# A nanobody against a Vibrio 2Fe-2S ferredoxin-type domain

The surface this nanobody covered on its target, a 2Fe-2S ferredoxin-type domain-containing protein from Vibrio, consisted mainly of a helix and a neighbouring cysteine-bearing loop. All structures and binding changes here were computed, and none was checked by measurement.

Target: MTVELVVNNKTNMVTKGESISDKAHSIEGAEFSCLKGKCGRCLVEVINGELGHLSNSELEFLKLMGLATDGKYRLLCQGIAKSNAVVRKF

Starting nanobody: EVQLVESGGGLVQPGGSLRLSCAASDYTVEDYFNGWYRQAPGKGREFVAAILRGDFTFYADSVKGRFTISRDNSKNTVYLQMNSLRAEDTAVYYCAAADLDYSTELYWGQGTQVTVSS

Folding the sequences together gives this model.
């Protein structure tokens, strides 16, 4: 069962419940590096939908940037594909 | 120990420009997270801009299109070019750095005052 993940208007199909880091190589519209929620390269704004709970490393990065930690901003590699979501590169 | 020294602050008229510099020692700016933060009177410190390894840049919405972060690896220096300055940009500007491979703990500079006033 798949859900849509739209990144900068590029539609990607991912398996529901799958970690986005597992599909990072095929996700169009996003840039990834560490895949561990540390480097910040995959930072996005969530326009619609949700990507699951924020990881501890992700929370540390968002706090460093002074960004909200309520799911409005995410390190995409730390996300879980639970439902359709739309994100935009920060 | 990591040291950061800001310079380039001052008084400028609305619509003017300033370039802030952050001279770094005891780390390589190319390898670190380098950011600019600001604190206006009576407000908390807020993120302004960052440059990451690989020259990836991020900007706060309030400064996009007006401010540009950059670095010169040969001088181990990070810059913030501030154009089209507004009164709301008045703040103490701090540069900050972290080795994100190791920690999100920021090293801070001393701050440099930017005042935008007619």
């Amino acid at each position: 069962m798949t859900v849509e993940l739209v990144v900068n208007n590029k539609t990607n199909m991912v398996t529901k419940g799958e970690s986005i880091s597992d599909k990072a190589h095929s996700i169009e519209g996003a840039e990834f590096s560490c895949l561990k929620g540390k480097c910040g390269r995959c930072l996005v704004e969530v326009i619609n939908g949700e990507l699951g709970h924020l990881s501890n490393s992700e929370l540390e990065f968002l706090k460093l940037m002074g960004l909200a930690t309520d799911g409005k901003y995410r390190l995409l590699c730390q996300g879980i594909a639970k439902s359709n979501a739309v994100v935009r590169k920060f | 120990e990591v040291q950061l020294v800001e310079s380039g602050g001052g008084l400028v008229q609305p619509g003017g420009s300033l370039r802030l510099s952050c001279a770094a020692s005891d780390y390589t700016v190319e390898d670190y997270f380098n950011g600019w933060y600001r604190q206006a009177p009576g407000k908390g410190r807020e993120f302004v801009a960052a440059i990451l390894r690989g020259d990836f840049t991020f900007y706060a919405d309030s400064v996009k299109g007006r401010f540009t972060i950059s670095r010169d690896n040969s001088k181990n220096t990070v810059y913030l070019q501030m154009n089209s300055l507004r009164a709301e940009d008045t703040a103490v500007y701090y540069c900050a750095a972290a080795d994100l491979d190791y920690s999100t703990e920021l090293y801070w500079g001393q701050g440099t005052q930017v005042t935008v006033s007619s």

Numbering runs sequentially along each chain, not by an antibody scheme. Mutations are always in the binder, and each variant was compared with its parent sequence, the best design up to that point.

## R53F

As I read the prediction, R53F was a loss for binding. In CDR2, R53 had made no lasting contact. The phenylalanine reached target C39, but binder L52 came away from target G40, so the new contact may have cost the loop its fit.

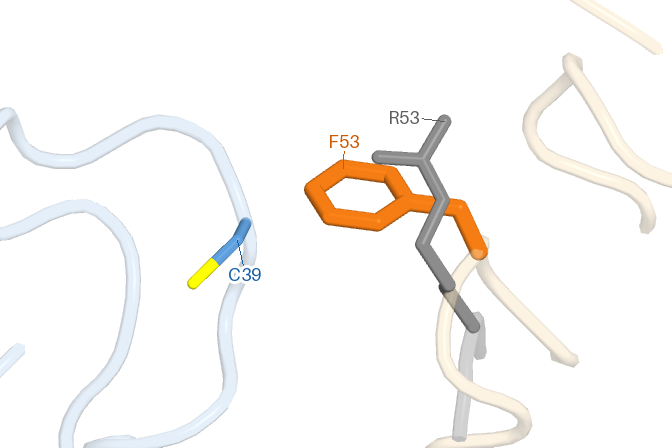
R53F near target C39, with the old side chain gray, the new one orange and target residues blue. Each close-up shows one of several predicted models, with close polar atoms joined by dashes; only those that persist from model to model count as bonds in the text.

## F33V+L52I+F58V+A98R

With F33V+L52I+F58V+A98R, the complex was predicted to form far less readily, and no reliable pose emerged. Binder F33 and F58 had both rested on target M65, with F33 also covering L64. Valines probably left that greasy patch underfilled, though the other mutations could share the blame.

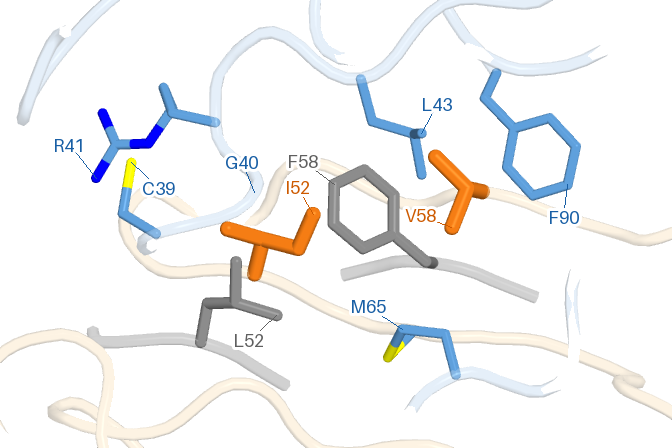
F58V and L52I with target G40, R41, L43 and M65.

## G54L+A98Q

The binder with G54L+A98Q was expected to bind less avidly than the parent sequence. Binder G54 had no stable contact, and A98 in CDR3 only grazed target L64. The variant could not be placed with confidence, and those sparse contacts did not explain the loss.

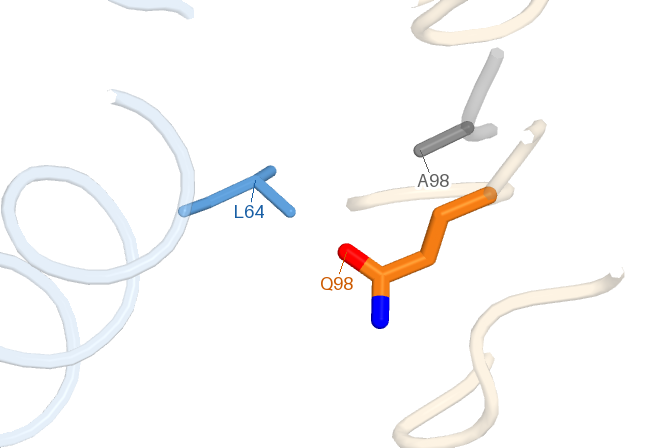
A98Q beside target L64.

## Y59N+A98V+D101T+T104I

For Y59N+A98V+D101T+T104I, the modelled interface bound much worse and had no dependable geometry. Of the binder residues replaced, only T104 had been well engaged, against target E60 and L64. Isoleucine removed a hydroxyl near that glutamate, but the cause remained unresolved.

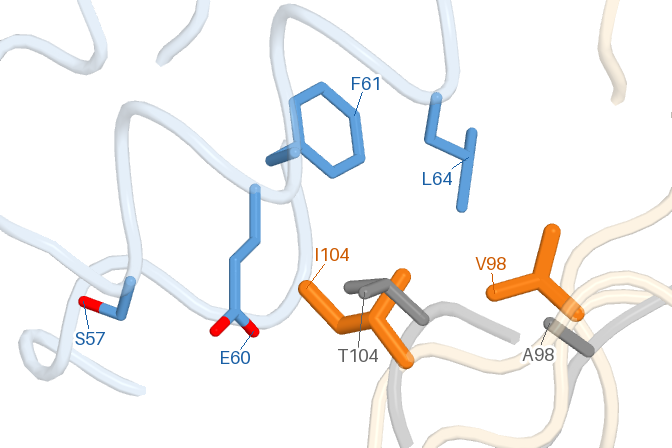
T104I and A98V, laid onto the parent's pose, with target E60, F61 and L64.

## F56Y+F58I+Y59W+L100A

For F56Y+F58I+Y59W+L100A, the computed call was strongly unfavorable, with no trustworthy pose. Binder F58 had lain against target G40, L43, M65 and F90, and binder L100 against target C39 and F61. Shrinking both plausibly removed too much nonpolar surface.

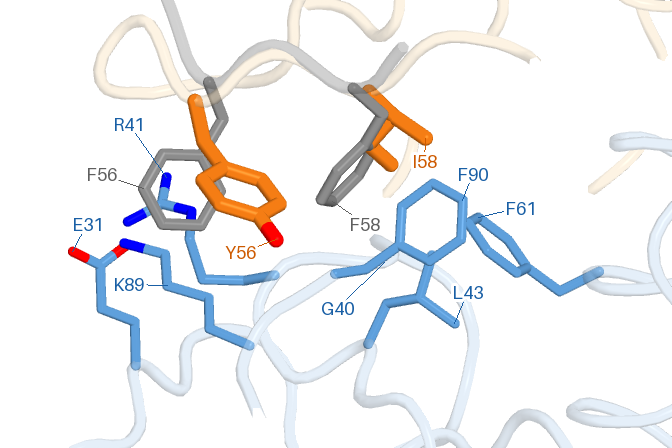
F58I and F56Y with target E31, G40, R41, L43 and F90.

## L52A+R53F+F56V+S103D

I read L52A+R53F+F56V+S103D as a predicted gain, and it became the parent sequence. The pose shifted and CDR2 gathered around target C39. Binder A52 touched that cysteine, F53 covered it along with target C34 and K38, and V56 kept target R41 while trading E31 for C39. Position 103 stayed uninvolved.

Binder F33 and F58 also picked up target F61, although some contacts went, including that of F58 with target F90. Since R53F alone had hurt, its smaller neighbours may have made room for the ring, but no mutation can be credited individually.

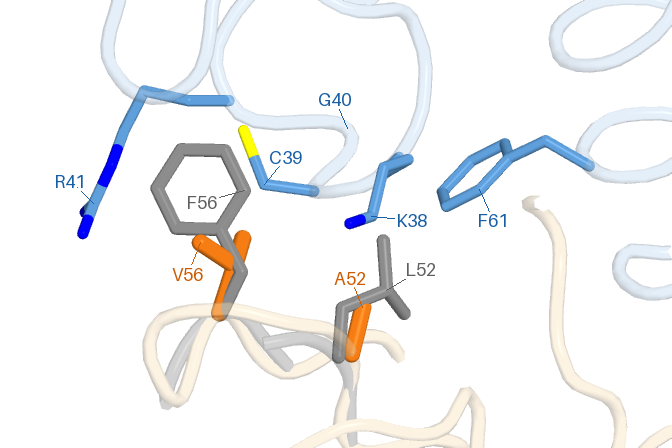
F56V and L52A, with the parent laid onto the variant's pose, near target C39, G40 and R41.

## G54S+F58Y

After G54S+F58Y, the complex was expected to form much less readily, and its pose was unresolved. Binder F58 had sat against target G40, F61 and M65, where a hydroxyl might be buried without a partner. Alternatively, replacing G54, which only brushed target R41, may have disturbed the loop.

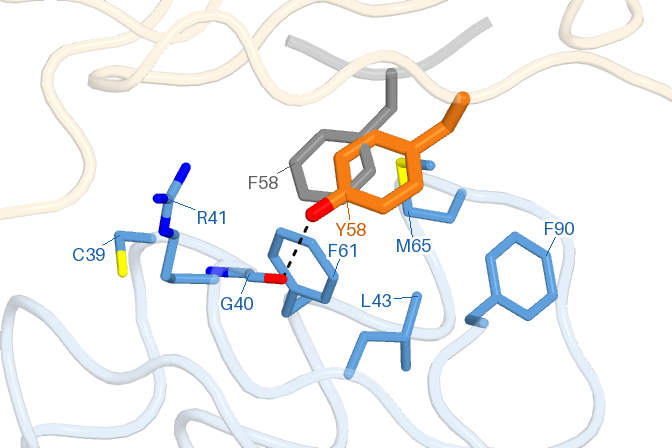
F58Y with target G40, F61 and M65.

## F53I

The binder with F53I was predicted to bind about as avidly as the parent sequence, which was retained. Isoleucine kept the contact with target K38 but gave up C34 and C39. Apparently an aromatic ring was dispensable here, and a hydrophobe against the lysine's aliphatic stem could serve.

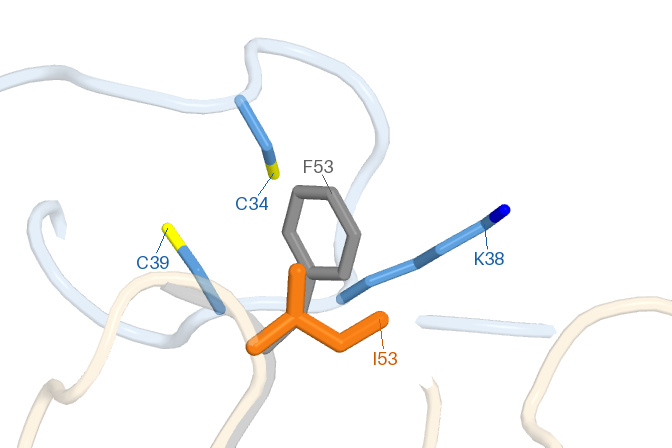
F53I with target C34, K38 and C39.

## F33V

For F33V, the computed interface bound worse. In CDR1, valine still met target L64 but no longer reached F61. Binder Y37 gained packing on target L64, while D101 lost target K38. This lone mutation suggested that position 33 needed enough reach to span both helix residues.

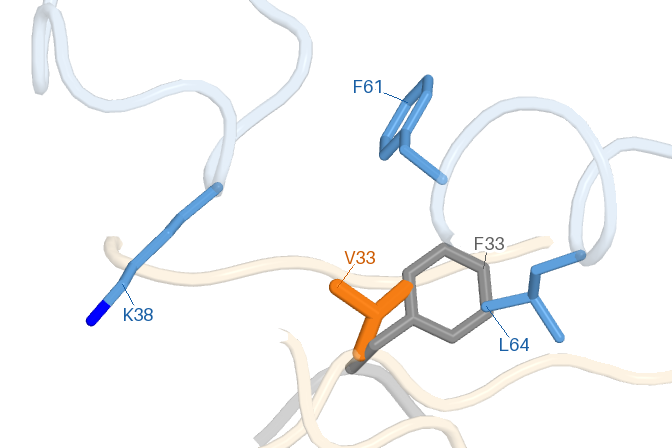
F33V with target K38, F61 and L64.

## A98Q

A98Q drew a favorable prediction and was carried forward. Where alanine had merely skimmed target L64, glutamine settled against it, probably through its methylenes, while offering a polar tip near target E60. It had fared poorly alongside G54L in the starting design, so context evidently mattered.

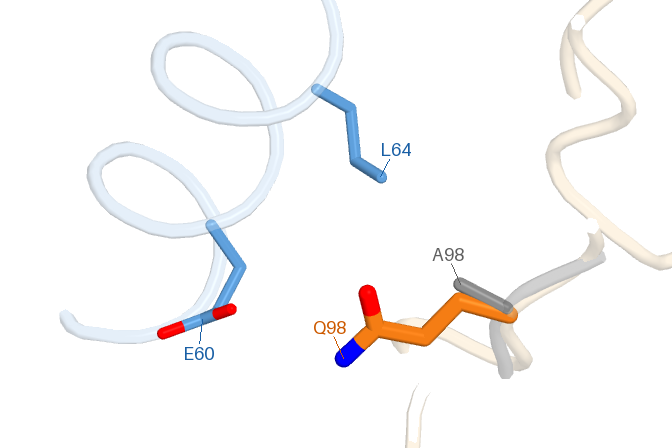
A98Q with target E60 and L64.

## F53R

To my eye, F53R was a large predicted loss, leaving no credible pose. It replaced the ring covering target C34, K38 and C39 with a positive charge beside that lysine. Given that isoleucine was tolerated, I suspect the charge, although arginine had been preferable in the starting loop and pose.

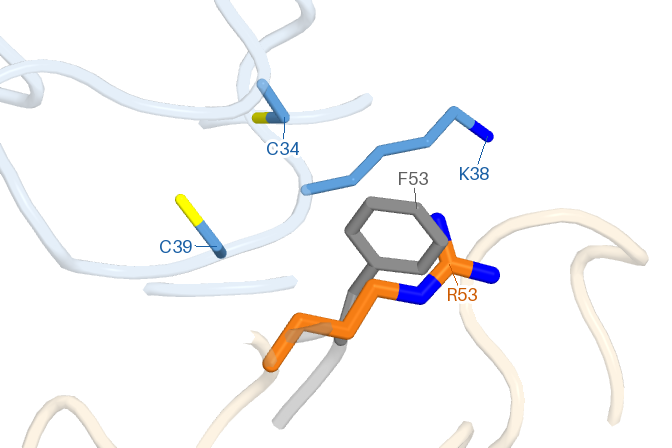
F53R with target C34, K38 and C39.

## F33L+V56H

With F33L+V56H, the complex was computed to form far less readily and lacked a convincing arrangement. Binder F33 had covered target F61, L64 and M65, which leucine might do less well. Histidine also put a bulkier, polar ring where valine had met target C39 and R41. Either could have been responsible.

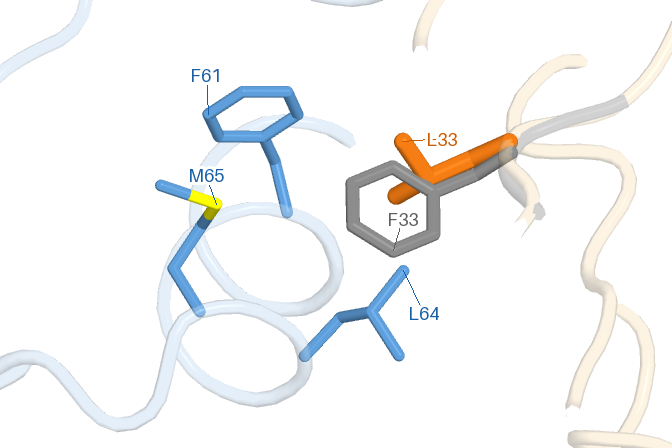
F33L with target F61, L64 and M65.

## G54L+Y102E

The binder with G54L+Y102E was expected to bind more avidly and became the parent sequence. Glycine had hardly reached target R41, whereas leucine lay against target S33 and C34, extending CDR2's cover of the loop. Position 102 made no consistent contact before or after. Leucine was the likelier contributor, though an indirect effect of the glutamate could not be excluded.

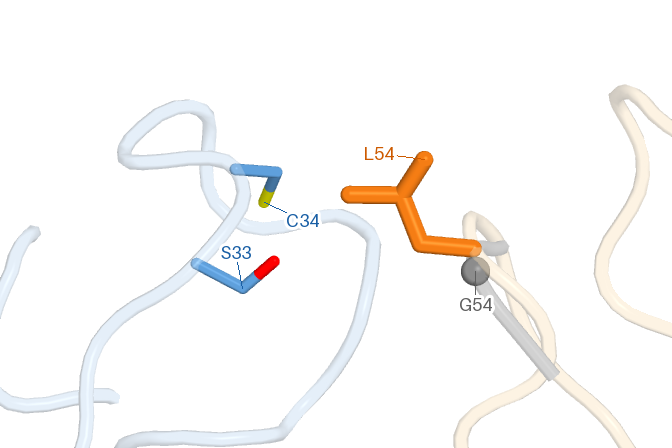
G54L with target S33 and C34.

## A52F+F53Q+L54M+D101Q

For A52F+F53Q+L54M+D101Q, the modelled interface bound much worse. Binder F52 added target F61 and M65, but F33 lost those same residues, as though displaced. Binder Q53 scarcely met the target loop, and M54 swapped packing on target S33 and C34 for a backbone hydrogen bond to R41. The salt bridge from binder D101 to target K38 also vanished. The new contacts apparently could not repay these losses.

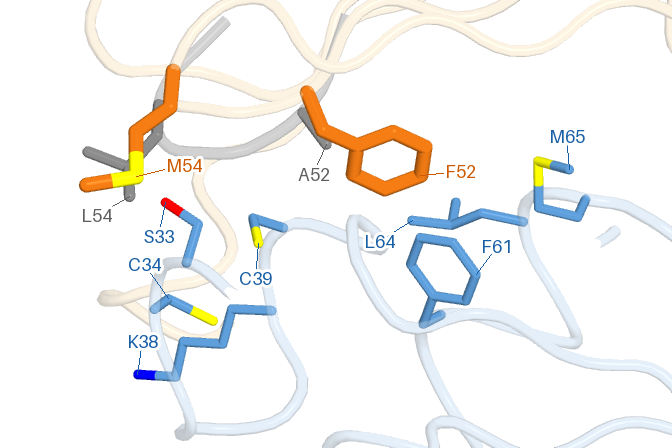
A52F and L54M with target S33, C34, C39, F61 and M65.

## F33I+F58L+D101Q+L106I

The prediction for F33I+F58L+D101Q+L106I was strongly unfavorable, and no pose could be trusted. Both binder rings over target F61 and M65 were gone, as was the charge paired with target K38. Binder L106, which had leaned on target L64, changed shape too. The damage could not be apportioned.

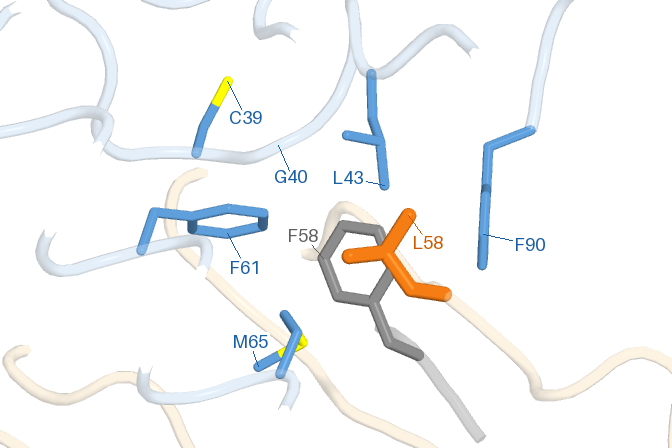
F58L with target G40, F61 and M65.

## A52I+F53Y+L54F+L100M

I took A52I+F53Y+L54F+L100M as a large predicted loss, again without a reliable pose. The CDR2 mutations all added bulk against the target's cysteine loop and may have crowded it. Methionine meanwhile replaced binder L100, which had bridged target K38, E60 and F61.

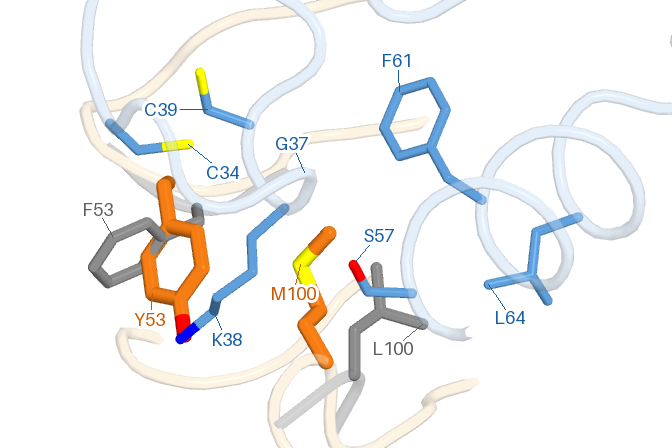
L100M and F53Y, laid onto the parent's pose, with target C34, K38, C39 and F61.

## D31L+F58L+D101F+L106I

With D31L+F58L+D101F+L106I, the complex was predicted to form much less readily. Binder L58 kept target F61 and M65 but lost G40, while I106 still met target L64. Binder F101 touched target K38 but could form no salt bridge, and position 31 lost its faint contact there. Removing both acids near that lysine may have been costly, and new backbone hydrogen bonds elsewhere did not compensate.

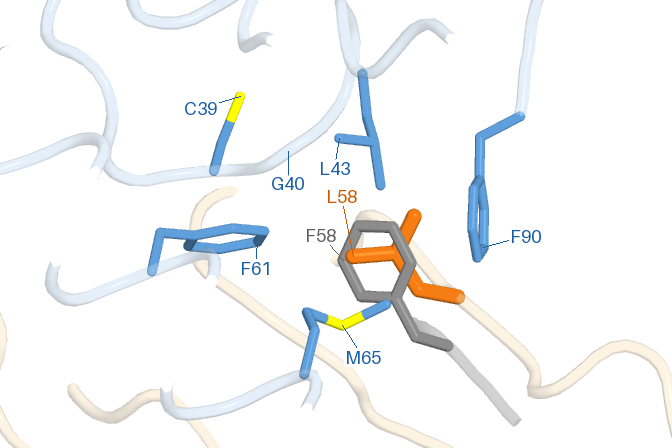
F58L with target G40, L43, F61 and M65.

## What the predictions favor on this target

The best design carried L52A+R53F+G54L+F56V+A98Q+Y102E+S103D. It was predicted to bind far better than the start, with moderate confidence in its interface.

Final nanobody: EVQLVESGGGLVQPGGSLRLSCAASDYTVEDYFNGWYRQAPGKGREFVAAIAFLDVTFYADSVKGRFTISRDNSKNTVYLQMNSLRAEDTAVYYCAAQDLDEDTELYWGQGTQVTVSS

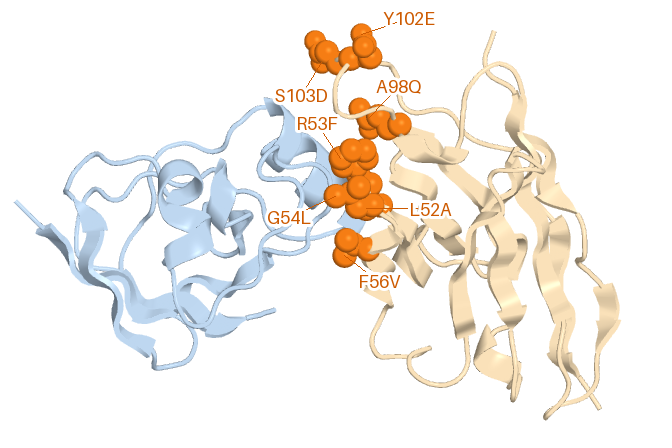
The whole final complex, with the target pale blue, the binder pale orange and side chains that differ from the start as orange spheres.

On the helix, the predictions favored covering target F61, L64 and M65 with binder F33 and F58, supported by F47, L100 and L106. Binder Y37 hydrogen-bonded to the backbone of target L64, while Q98 rested on that leucine and hydrogen-bonded to target E60.

On the loop, they favored compact binder residues at 52 and 56 and larger hydrophobes at 53 and 54, together covering target C34 and C39. An acid at binder position 101 suited target K38.

They argued against shrinking binder F33 or restoring arginine at 53 in the remodelled loop. Replacing F58, neutralizing D101 and enlarging positions 52 or 56 in that loop also looked risky, though these were only tested alongside other mutations.